Substitutions in a minibinder against a Fructobacillus DUF722 domain-containing protein

The surface covered by the binder was a largely helical face of the target, a DUF722 domain-containing protein from Fructobacillus. A lysine, a tryptophan, a glutamine and a threonine lay along one helix, bordered by a glutamate and a loop from later in the chain. The binder was a 65-residue minibinder with two helices joined by a loop. All structures and binding effects described here were computed, and none was measured.

Target sequence: MADEIDRYFKACISGKIDALIKCRIKKLEEDTGSADENYGGGRVQNVNVAKNGIENRIIKKTDDWNIAQWNKDKWNVEQFMLTLTQHERQLILMRYRRKPYSWDKVAKELYKSKRQCYNDLKRIKQEFSEGAYWDPSFLWKTL

Starting binder sequence: SLADLEARHEALKREVREIVRQVFEIHDNNPDGDKDAIARQDALKAELALVFEQVLPLIDQIDAQ

Predicted complex (target, then binder):
């Protein structure tokens, strides 16, 4: 059973966060577009509405709390990954890709026993949990 | 020595983790992202970049062992 760190790493590494961001941006664009469609005024008002609609869409995406949080979560894991050795990084990428490699395949690729690989992952997760901020609550949100 | 390299690596990893924690603390305490909070985060990110200038070569040295 995956623990919360496994879920956090999986979301940040497998592409799930990127998908969440894309879906959120699309929803924000649809909401802004709907508001722009409802405007029907003179030329000056229409020009101002269109300009404000574009600016509102840009501001909304950059100010959106969910997108900001997901970008920080992704950045958090990326900074941690950059501190790992090559073998540690490969282990993480193999285990947390969209379709994870089995422990047998990880052990084969890293030239280590499955127990060593599992213990390495456990140590890496412990290092992450002791020093980094992480909050898996975004995993419970729906689009 | 490898032991010295690994000890320095551990110290730098802790420094990276502390800087990241501080960036998140500022974010969590300033959800509206005021100008002073953004400037503090930018300063921390600049500090982080300086730390990585030390981390990346050290990782290469450890990987070469």
């Amino acid at each position: 059973m995956a623990d919360e760190i496994d879920r956090y790493f999986k979301a940040c590494i497998s592409g799930k966060i990127d998908a969440l961001i894309k879906c959120r941006i699309k929803k924000l664009e649809e909401d802004t577009g709907s508001a722009d469609e409802n405007y029907g005024g003179g030329r000056v008002q229409n020009v101002n509405v269109a300009k404000n609609g574009i600016e509102n869409r840009i501001i909304k995406k950059t100010d959106d709390w969910n997108i900001a949080q997901w970008n920080k979560d992704k950045w958090n894991v990326e900074q941690f990954m950059l501190t790992l050795t090559q073998h540690e990084r490969q282990l993480i990428l193999m285990r947390y890709r969209r379709k994870p490699y089995s422990w047998d395949k990880v052990a084969k690729e890293l030239y280590k026993s499955k127990r060593q690989c599992y213990n390495d992952l456990k140590r890496i997760k412990q290092e992450f949990s002791e020093g980094a901020y992480w909050d898996p609550s975004f995993l419970w949100k729906t689009l | 020595s490898l032991a010295d390299l690994e000890a320095r690596h551990e110290a730098l990893k802790r420094e990276v983790r502390e800087i990241v924690r501080q960036v998140f603390e500022i974010h969590d305490n300033n959800p509206d992202g005021d100008k002073d909070a953004i400037a503090r985060q930018d300063a921390l990110k600049a500090e982080l970049a300086l730390v990585f200038e030390q981390v990346l070569p050290l990782i290469d040295q450890i990987d070469a062992q």

At the start, binder His9, Lys13, Val16, Phe52 and Ile59 gathered around target Thr83, while binder Val20, Val23, Phe24, Lys45 and Leu48 lay against target Trp75. Each round made substitutions in the parent sequence, meaning the best design up to that point, and was judged against it.

Round 1 tested p.His9Asn/p.Phe52Met, and the predicted interaction with the target was greatly weakened. Binder His9 had hydrogen-bonded to the backbone of target Thr83, and Phe52 had rested on target Leu82 and Thr83. The variant could not be placed reliably, so its contacts were unknown and neither substitution could be blamed alone.

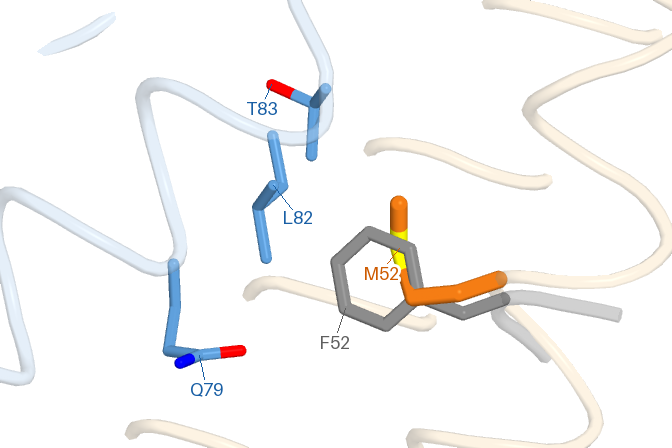
The p.Phe52Met site, with the old side chain in gray, the new one in orange, and target Gln79, Leu82 and Thr83 in blue. Each close-up shows one of several predicted models, with close polar atoms joined by dashes; the text follows the consensus of the predictions, so the two can differ.

In round 2, the p.Lys13Ser variant had a far weaker modelled hold on the target. Binder Lys13 had lain against target Thr83 and formed a salt bridge with target Glu127. No dependable binding arrangement emerged, but serine is short and uncharged and could not have supplied that charge pair.

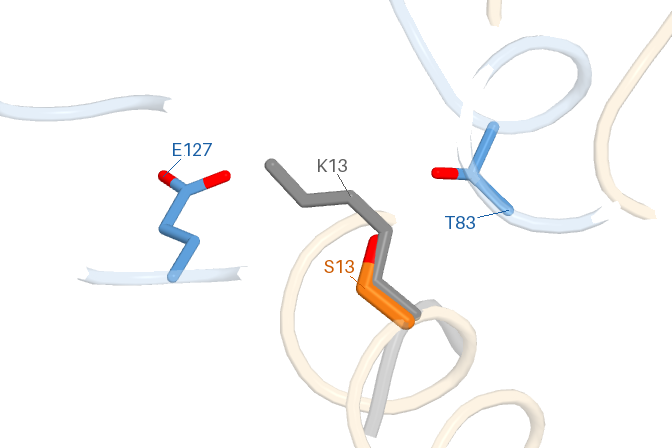
The p.Lys13Ser variant laid onto the parent's pose, beside target Thr83 and Glu127.

Relative to the parent sequence, p.His9Thr/p.Lys45Trp in round 3 made a much poorer predicted binder. It replaced both the histidine bonded to target Thr83 and a lysine that had leaned on target Trp75. The variant's position on the target was uncertain, leaving the cause unresolved.

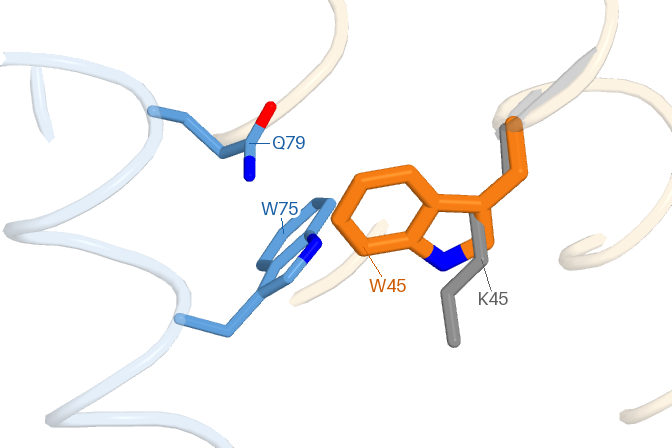
The p.Lys45Trp substitution overlaid on the parent's pose, near target Trp75 and Gln79.

With p.Val16Leu in round 4, computed binding weakened sharply. Binder Val16, in the first helix, had sat against target Thr83, and the leucine variant gave no trustworthy complex. Leucine is also hydrophobic but reaches farther, so the site may have had little spare room.

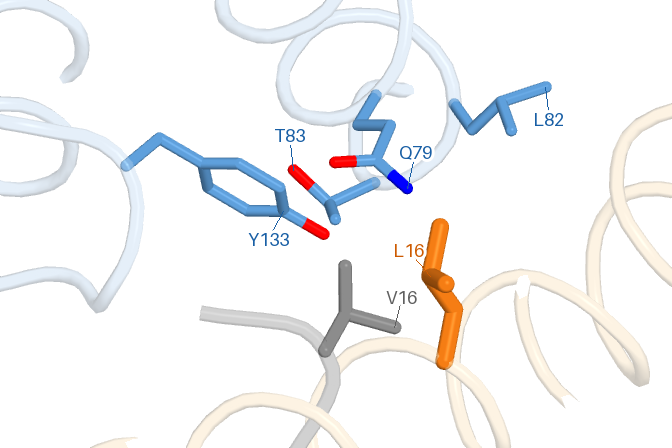
The p.Val16Leu site among target Gln79, Leu82, Thr83 and Tyr133.

In the p.Arg17Asn/p.Asp63Arg variant of round 5, the predicted interaction was severely weakened. Binder Arg17 had touched target Phe80, Phe128, Gly131 and Ala132 and hydrogen-bonded to the backbone of target Glu127 and Phe128. Binder Asp63, late in the second helix, had bonded to the backbone of target Gln86. Without a reliable model of the complex, the loss could not be traced further. The starting design remained the parent sequence.

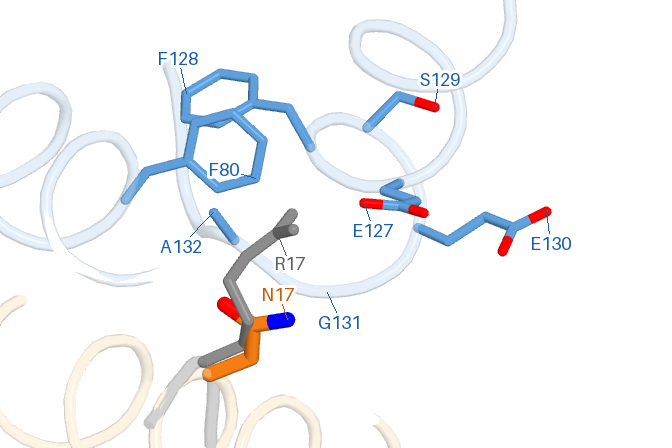
The p.Arg17Asn substitution overlaid on the parent's pose, with target Phe80 and Glu127 through Ala132.

Round 6 introduced p.His27Trp/p.Phe52Leu, and the binder's modelled hold was stronger. His27, late in the first helix, had touched target Lys72. The larger tryptophan kept that contact, reached target Ala68 and made a backbone hydrogen bond with target Lys61. Binder Leu52 retained target Leu82 but lost Thr83. Elsewhere, binder Ile59 gained target Leu84, while binder Arg17 lost target Phe80 and its bond to Glu127. The wider reach at position 27 may have helped, although the substitutions were not separated. Both were carried forward.

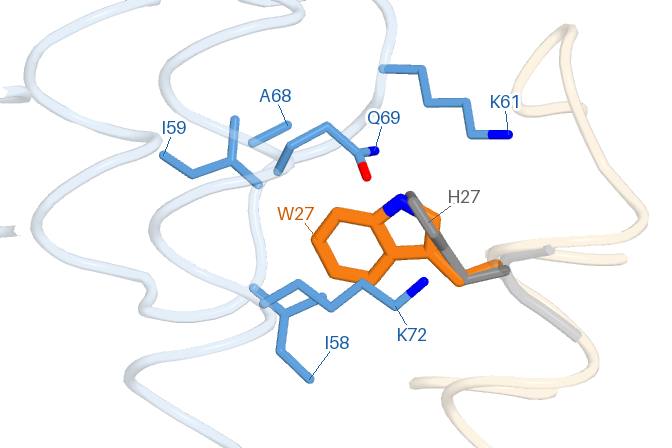
The p.His27Trp site with target Ile58, Ile59, Lys61, Ala68, Gln69 and Lys72.

Relative to this new parent sequence, p.Trp27Phe in round 7 gave a roughly equivalent predicted binder. Phenylalanine lost the bond with target Lys61, kept Ala68 and Lys72, and added Trp65 and Gln69. Either aromatic ring apparently found enough surface to cover, and Trp27 stayed in the parent.

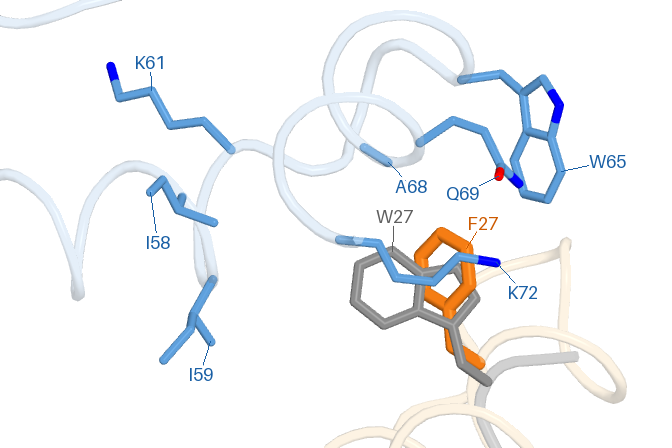
The p.Trp27Phe site with target residues including Lys61, Trp65, Ala68, Gln69 and Lys72.

With p.Phe24Arg/p.Gln41Ala in round 8, computed binding held about steady. Binder Phe24 had contacted target Lys72, Trp75, Asn76 and Tyr133. Arginine lay against target Asn76, Ala132 and Trp134 and hydrogen-bonded to the Ala132 backbone. Meanwhile, binder Asp28 lost its salt bridge with target Lys72 and approached the like charge of target Asp135, perhaps offsetting the new bond. Binder position 41 made no lasting contact in either form. Neither substitution was kept.

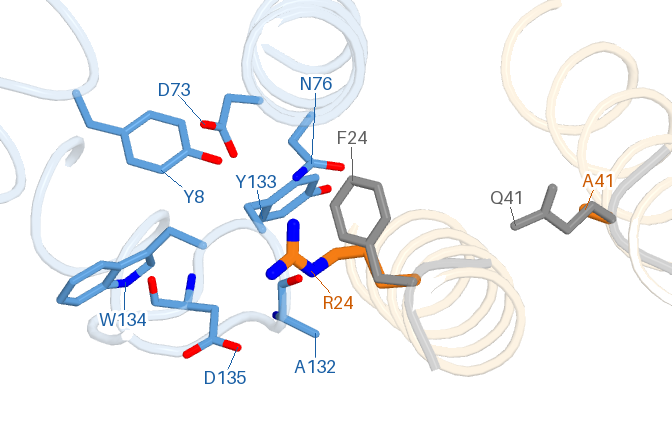
The p.Phe24Arg/p.Gln41Ala substitutions with target residues including Asn76, Ala132, Tyr133, Trp134 and Asp135.

In the p.Asp28Trp variant of round 9, the predicted interaction was weakened. The aspartate had paired with target Lys72 and hydrogen-bonded to target Tyr133. Tryptophan instead met target Trp65 and made a backbone hydrogen bond with target Lys61, while binder Phe24 came away from target Trp75, Asn76 and Tyr133. New contacts at the edge seemed not to repay the lost charge pair and central packing, and Asp28 remained.

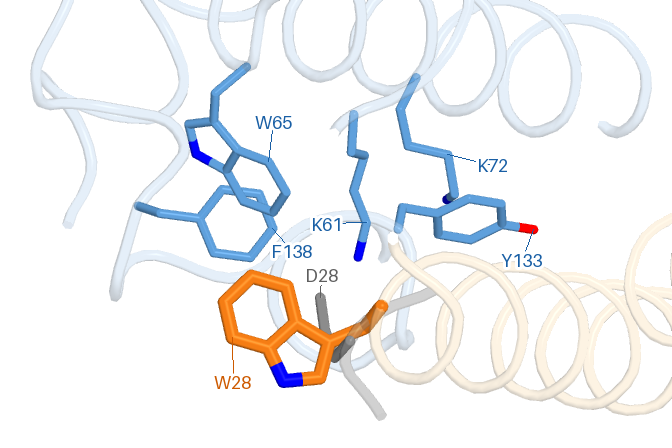
The p.Asp28Trp site with target Lys61, Trp65, Lys72, Tyr133 and Phe138.

Round 10 applied p.Lys13Ser to the current parent sequence, and the modelled hold was far weaker. This time the contacts could be read: serine still touched target Thr83, but the salt bridge to target Glu127 was gone. Although some packing shifted elsewhere, the same result in two backgrounds suggested that this charge pair mattered greatly. Binder Lys13 was retained.

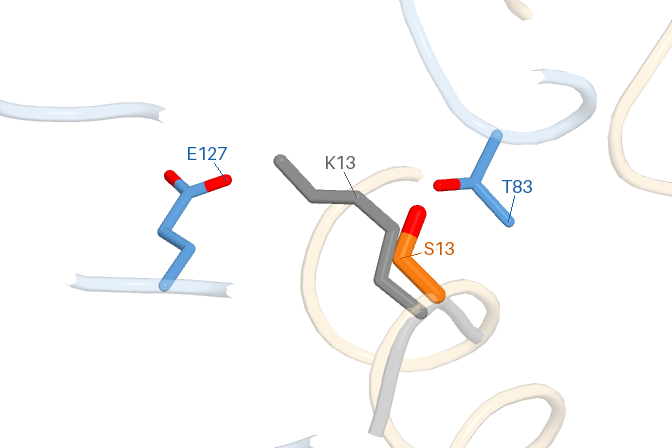
The p.Lys13Ser site beside target Thr83 and Glu127.

Compared with the parent sequence, p.Arg17Glu/p.Ile59Thr in round 11 made a much poorer predicted binder and was set aside. Binder Arg17 had by then rested only on target Gly131, and glutamate added target Ala132 and Tyr133, with a hydrogen bond to the Ala132 backbone. Binder Ile59 had spanned target Thr83, Leu84 and Thr85, whereas threonine reached only Thr85. Binder Phe24 also lost target Tyr133. Reduced hydrophobic cover, the charge reversal or both could have outweighed the added contacts.

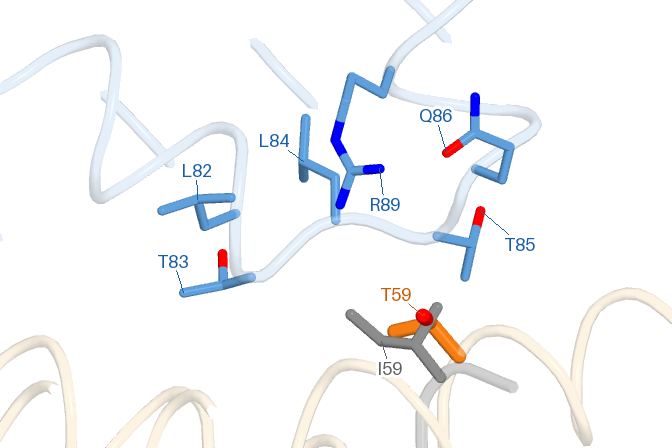
The p.Ile59Thr site with target Leu82 through Gln86 and Arg89.

With p.Phe24Asn in round 12, computed binding improved. Asparagine gave up the ring's contacts with target Trp75 and Tyr133 but stayed against Lys72, and it hydrogen-bonded to both target Asn76 and the backbone of target Ala132. Binder Asp63 also settled against target Gln86. An amide can both donate and accept hydrogen bonds, which probably suited this polar spot between the target's helix and loop. The variant became the parent sequence.

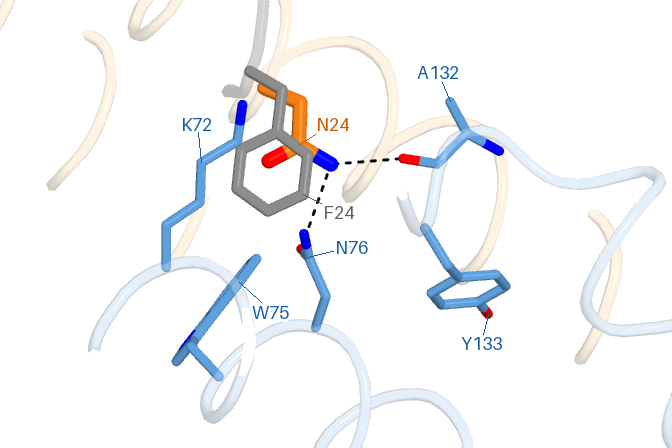
The p.Phe24Asn site among target Lys72, Trp75, Asn76, Ala132 and Tyr133.

In the p.His9Lys/p.Asn24Val/p.Asp63Gln variant of round 13, the predicted interaction was greatly weakened. Binder Lys9 made no persistent contact where histidine had bonded to target Thr83. Val24 touched target Lys72, Asn76 and Tyr133, but its hydrocarbon side chain could not reproduce asparagine's bonds. Binder Gln63 lost target Gln86 and only grazed Thr85. Hydrogen bonds disappeared at all three sites, so no single one could be held responsible, and the parent stood.

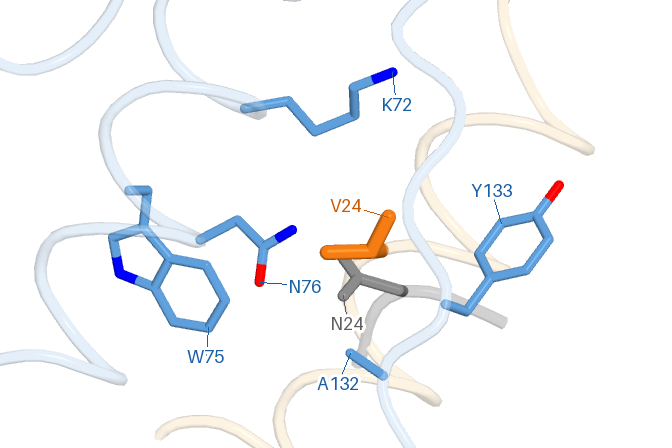
The p.Asn24Val site among target Lys72, Trp75, Asn76, Ala132 and Tyr133.

In round 14, p.Gly33Ala/p.Asp63Tyr left the modelled hold essentially unchanged. Gly33, in the binder's loop, had only brushed target Lys60, and alanine had no steady partner. Binder Tyr63 exchanged a hydrogen bond and packing at target Gln86 for similar contacts with target His87, plausibly an even trade, while binder Ile59 lost target Thr83. Neither substitution was carried forward.

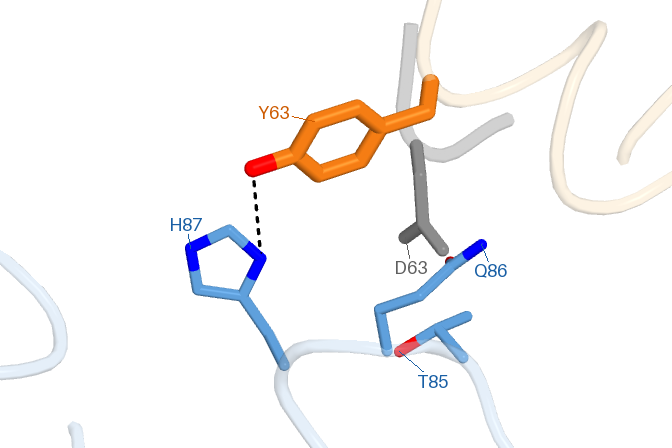
The p.Asp63Tyr site beside target Thr85, Gln86 and His87.

Relative to the parent sequence, p.Leu48Ile/p.Ile62Thr in round 15 produced a poorer predicted binder and was dropped. In the binder's second helix, Leu48 had touched target Trp75 and Gln79, but isoleucine, which branches nearer the backbone, kept only Trp75. Binder Thr62 lost a faint contact with target Thr85, and binder Ile59 and Asp63 lost packing against target Thr83 and Gln86, respectively. Together the changes may have loosened the seating of this helix.

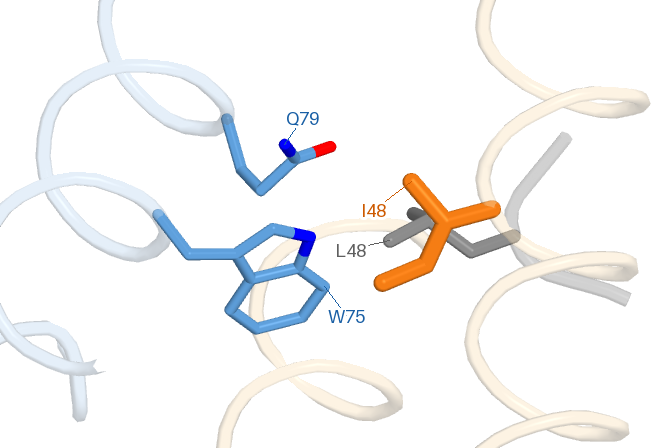
The p.Leu48Ile site beside target Trp75 and Gln79.

With p.Trp27His/p.Asp32Pro/p.Leu52Phe in round 16, computed binding improved. Binder His27 gave up tryptophan's reach to target Ile59 and Lys61, but bonded to the backbone of target Ala68 and lay against Gln69 and Lys72. In the binder's loop, Asp32 had only skimmed target Lys60 and Thr62, whereas proline nestled against target Asp63, Asp64, Trp65 and Ala68. Binder Phe52 covered target Gln79 and Thr83 as well as Leu82. Proline may have stiffened the loop and removed an unwelcome charge near the target's aspartates, but the gain could be assigned only to the three substitutions together. All were kept.

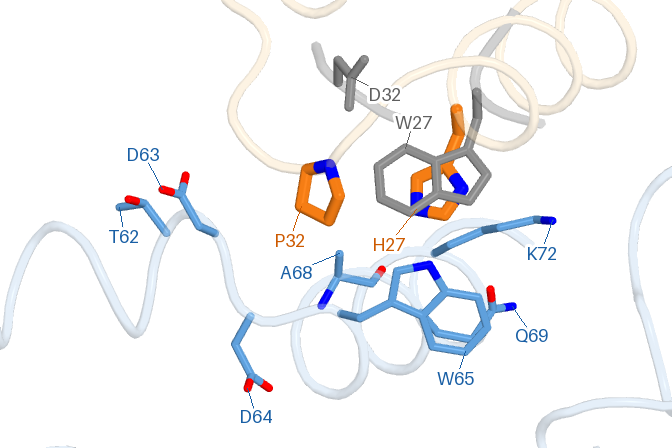
The p.Trp27His/p.Asp32Pro substitutions with target Thr62 through Trp65, Ala68, Gln69 and Lys72.

In the p.Asn24Asp/p.Phe52Val/p.Asp63Val variant of round 17, the predicted interaction was weakened. Binder Asp24 kept the hydrogen bond to target Asn76 but lost the one to Ala132. It formed a salt bridge with target Lys72 as binder Asp28 lost its own, suggesting competition for one partner. Binder Val52 reached only target Leu82, and Val63 had no stable contact. Any of these changes could have contributed, and none was kept.

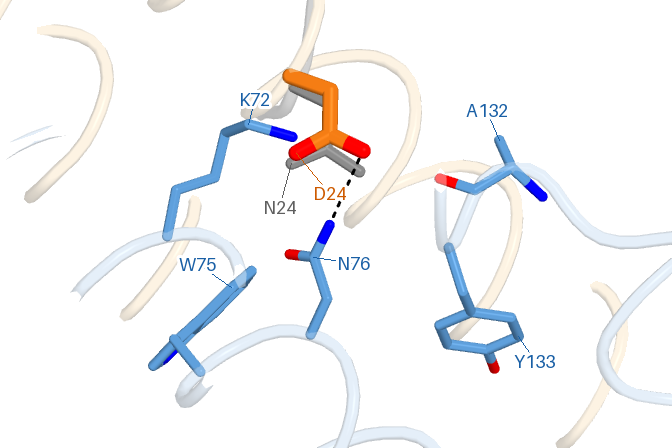
The p.Asn24Asp site among target Lys72, Trp75, Asn76, Ala132 and Tyr133.

The best design overall came from round 16 and was predicted to bind far better than the start. Because binder positions 27 and 52 had returned to their original residues, its net change was p.Phe24Asn/p.Asp32Pro.

Final binder sequence: SLADLEARHEALKREVREIVRQVNEIHDNNPPGDKDAIARQDALKAELALVFEQVLPLIDQIDAQ

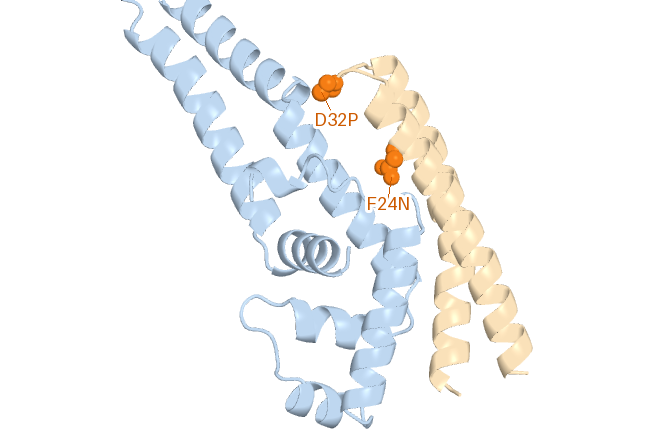
The whole final complex, with the target in pale blue, the binder in pale orange and the side chains from p.Phe24Asn/p.Asp32Pro as orange spheres.

For this target, the predictions favored close packing around its Trp75, Gln79, Leu82 and Thr83, supplied by binder Val16, Val20, Val23, Lys45, Leu48, Phe52 and Ile59. Single substitutions gave the clearest preferences in the binder: a long, positive side chain at 13 for target Glu127, a compact one at 16, a small amide at 24 linking target Asn76 and Ala132, and an acid at 28 for target Lys72. Less directly, the predictions favored histidine at 9 for the target Thr83 backbone, and proline at 32 together with histidine at 27 and phenylalanine at 52. Binder position 27 accommodated several aromatic rings, and 63 tolerated a tyrosine that still made a hydrogen bond. The changes to avoid were serine at 13, leucine at 16 and tryptophan at 28. Replacing binder His9 or Arg17, altering the branching at 48, or putting a small polar residue at 59 also accompanied weaker predicted binding, though each was tested only in combination.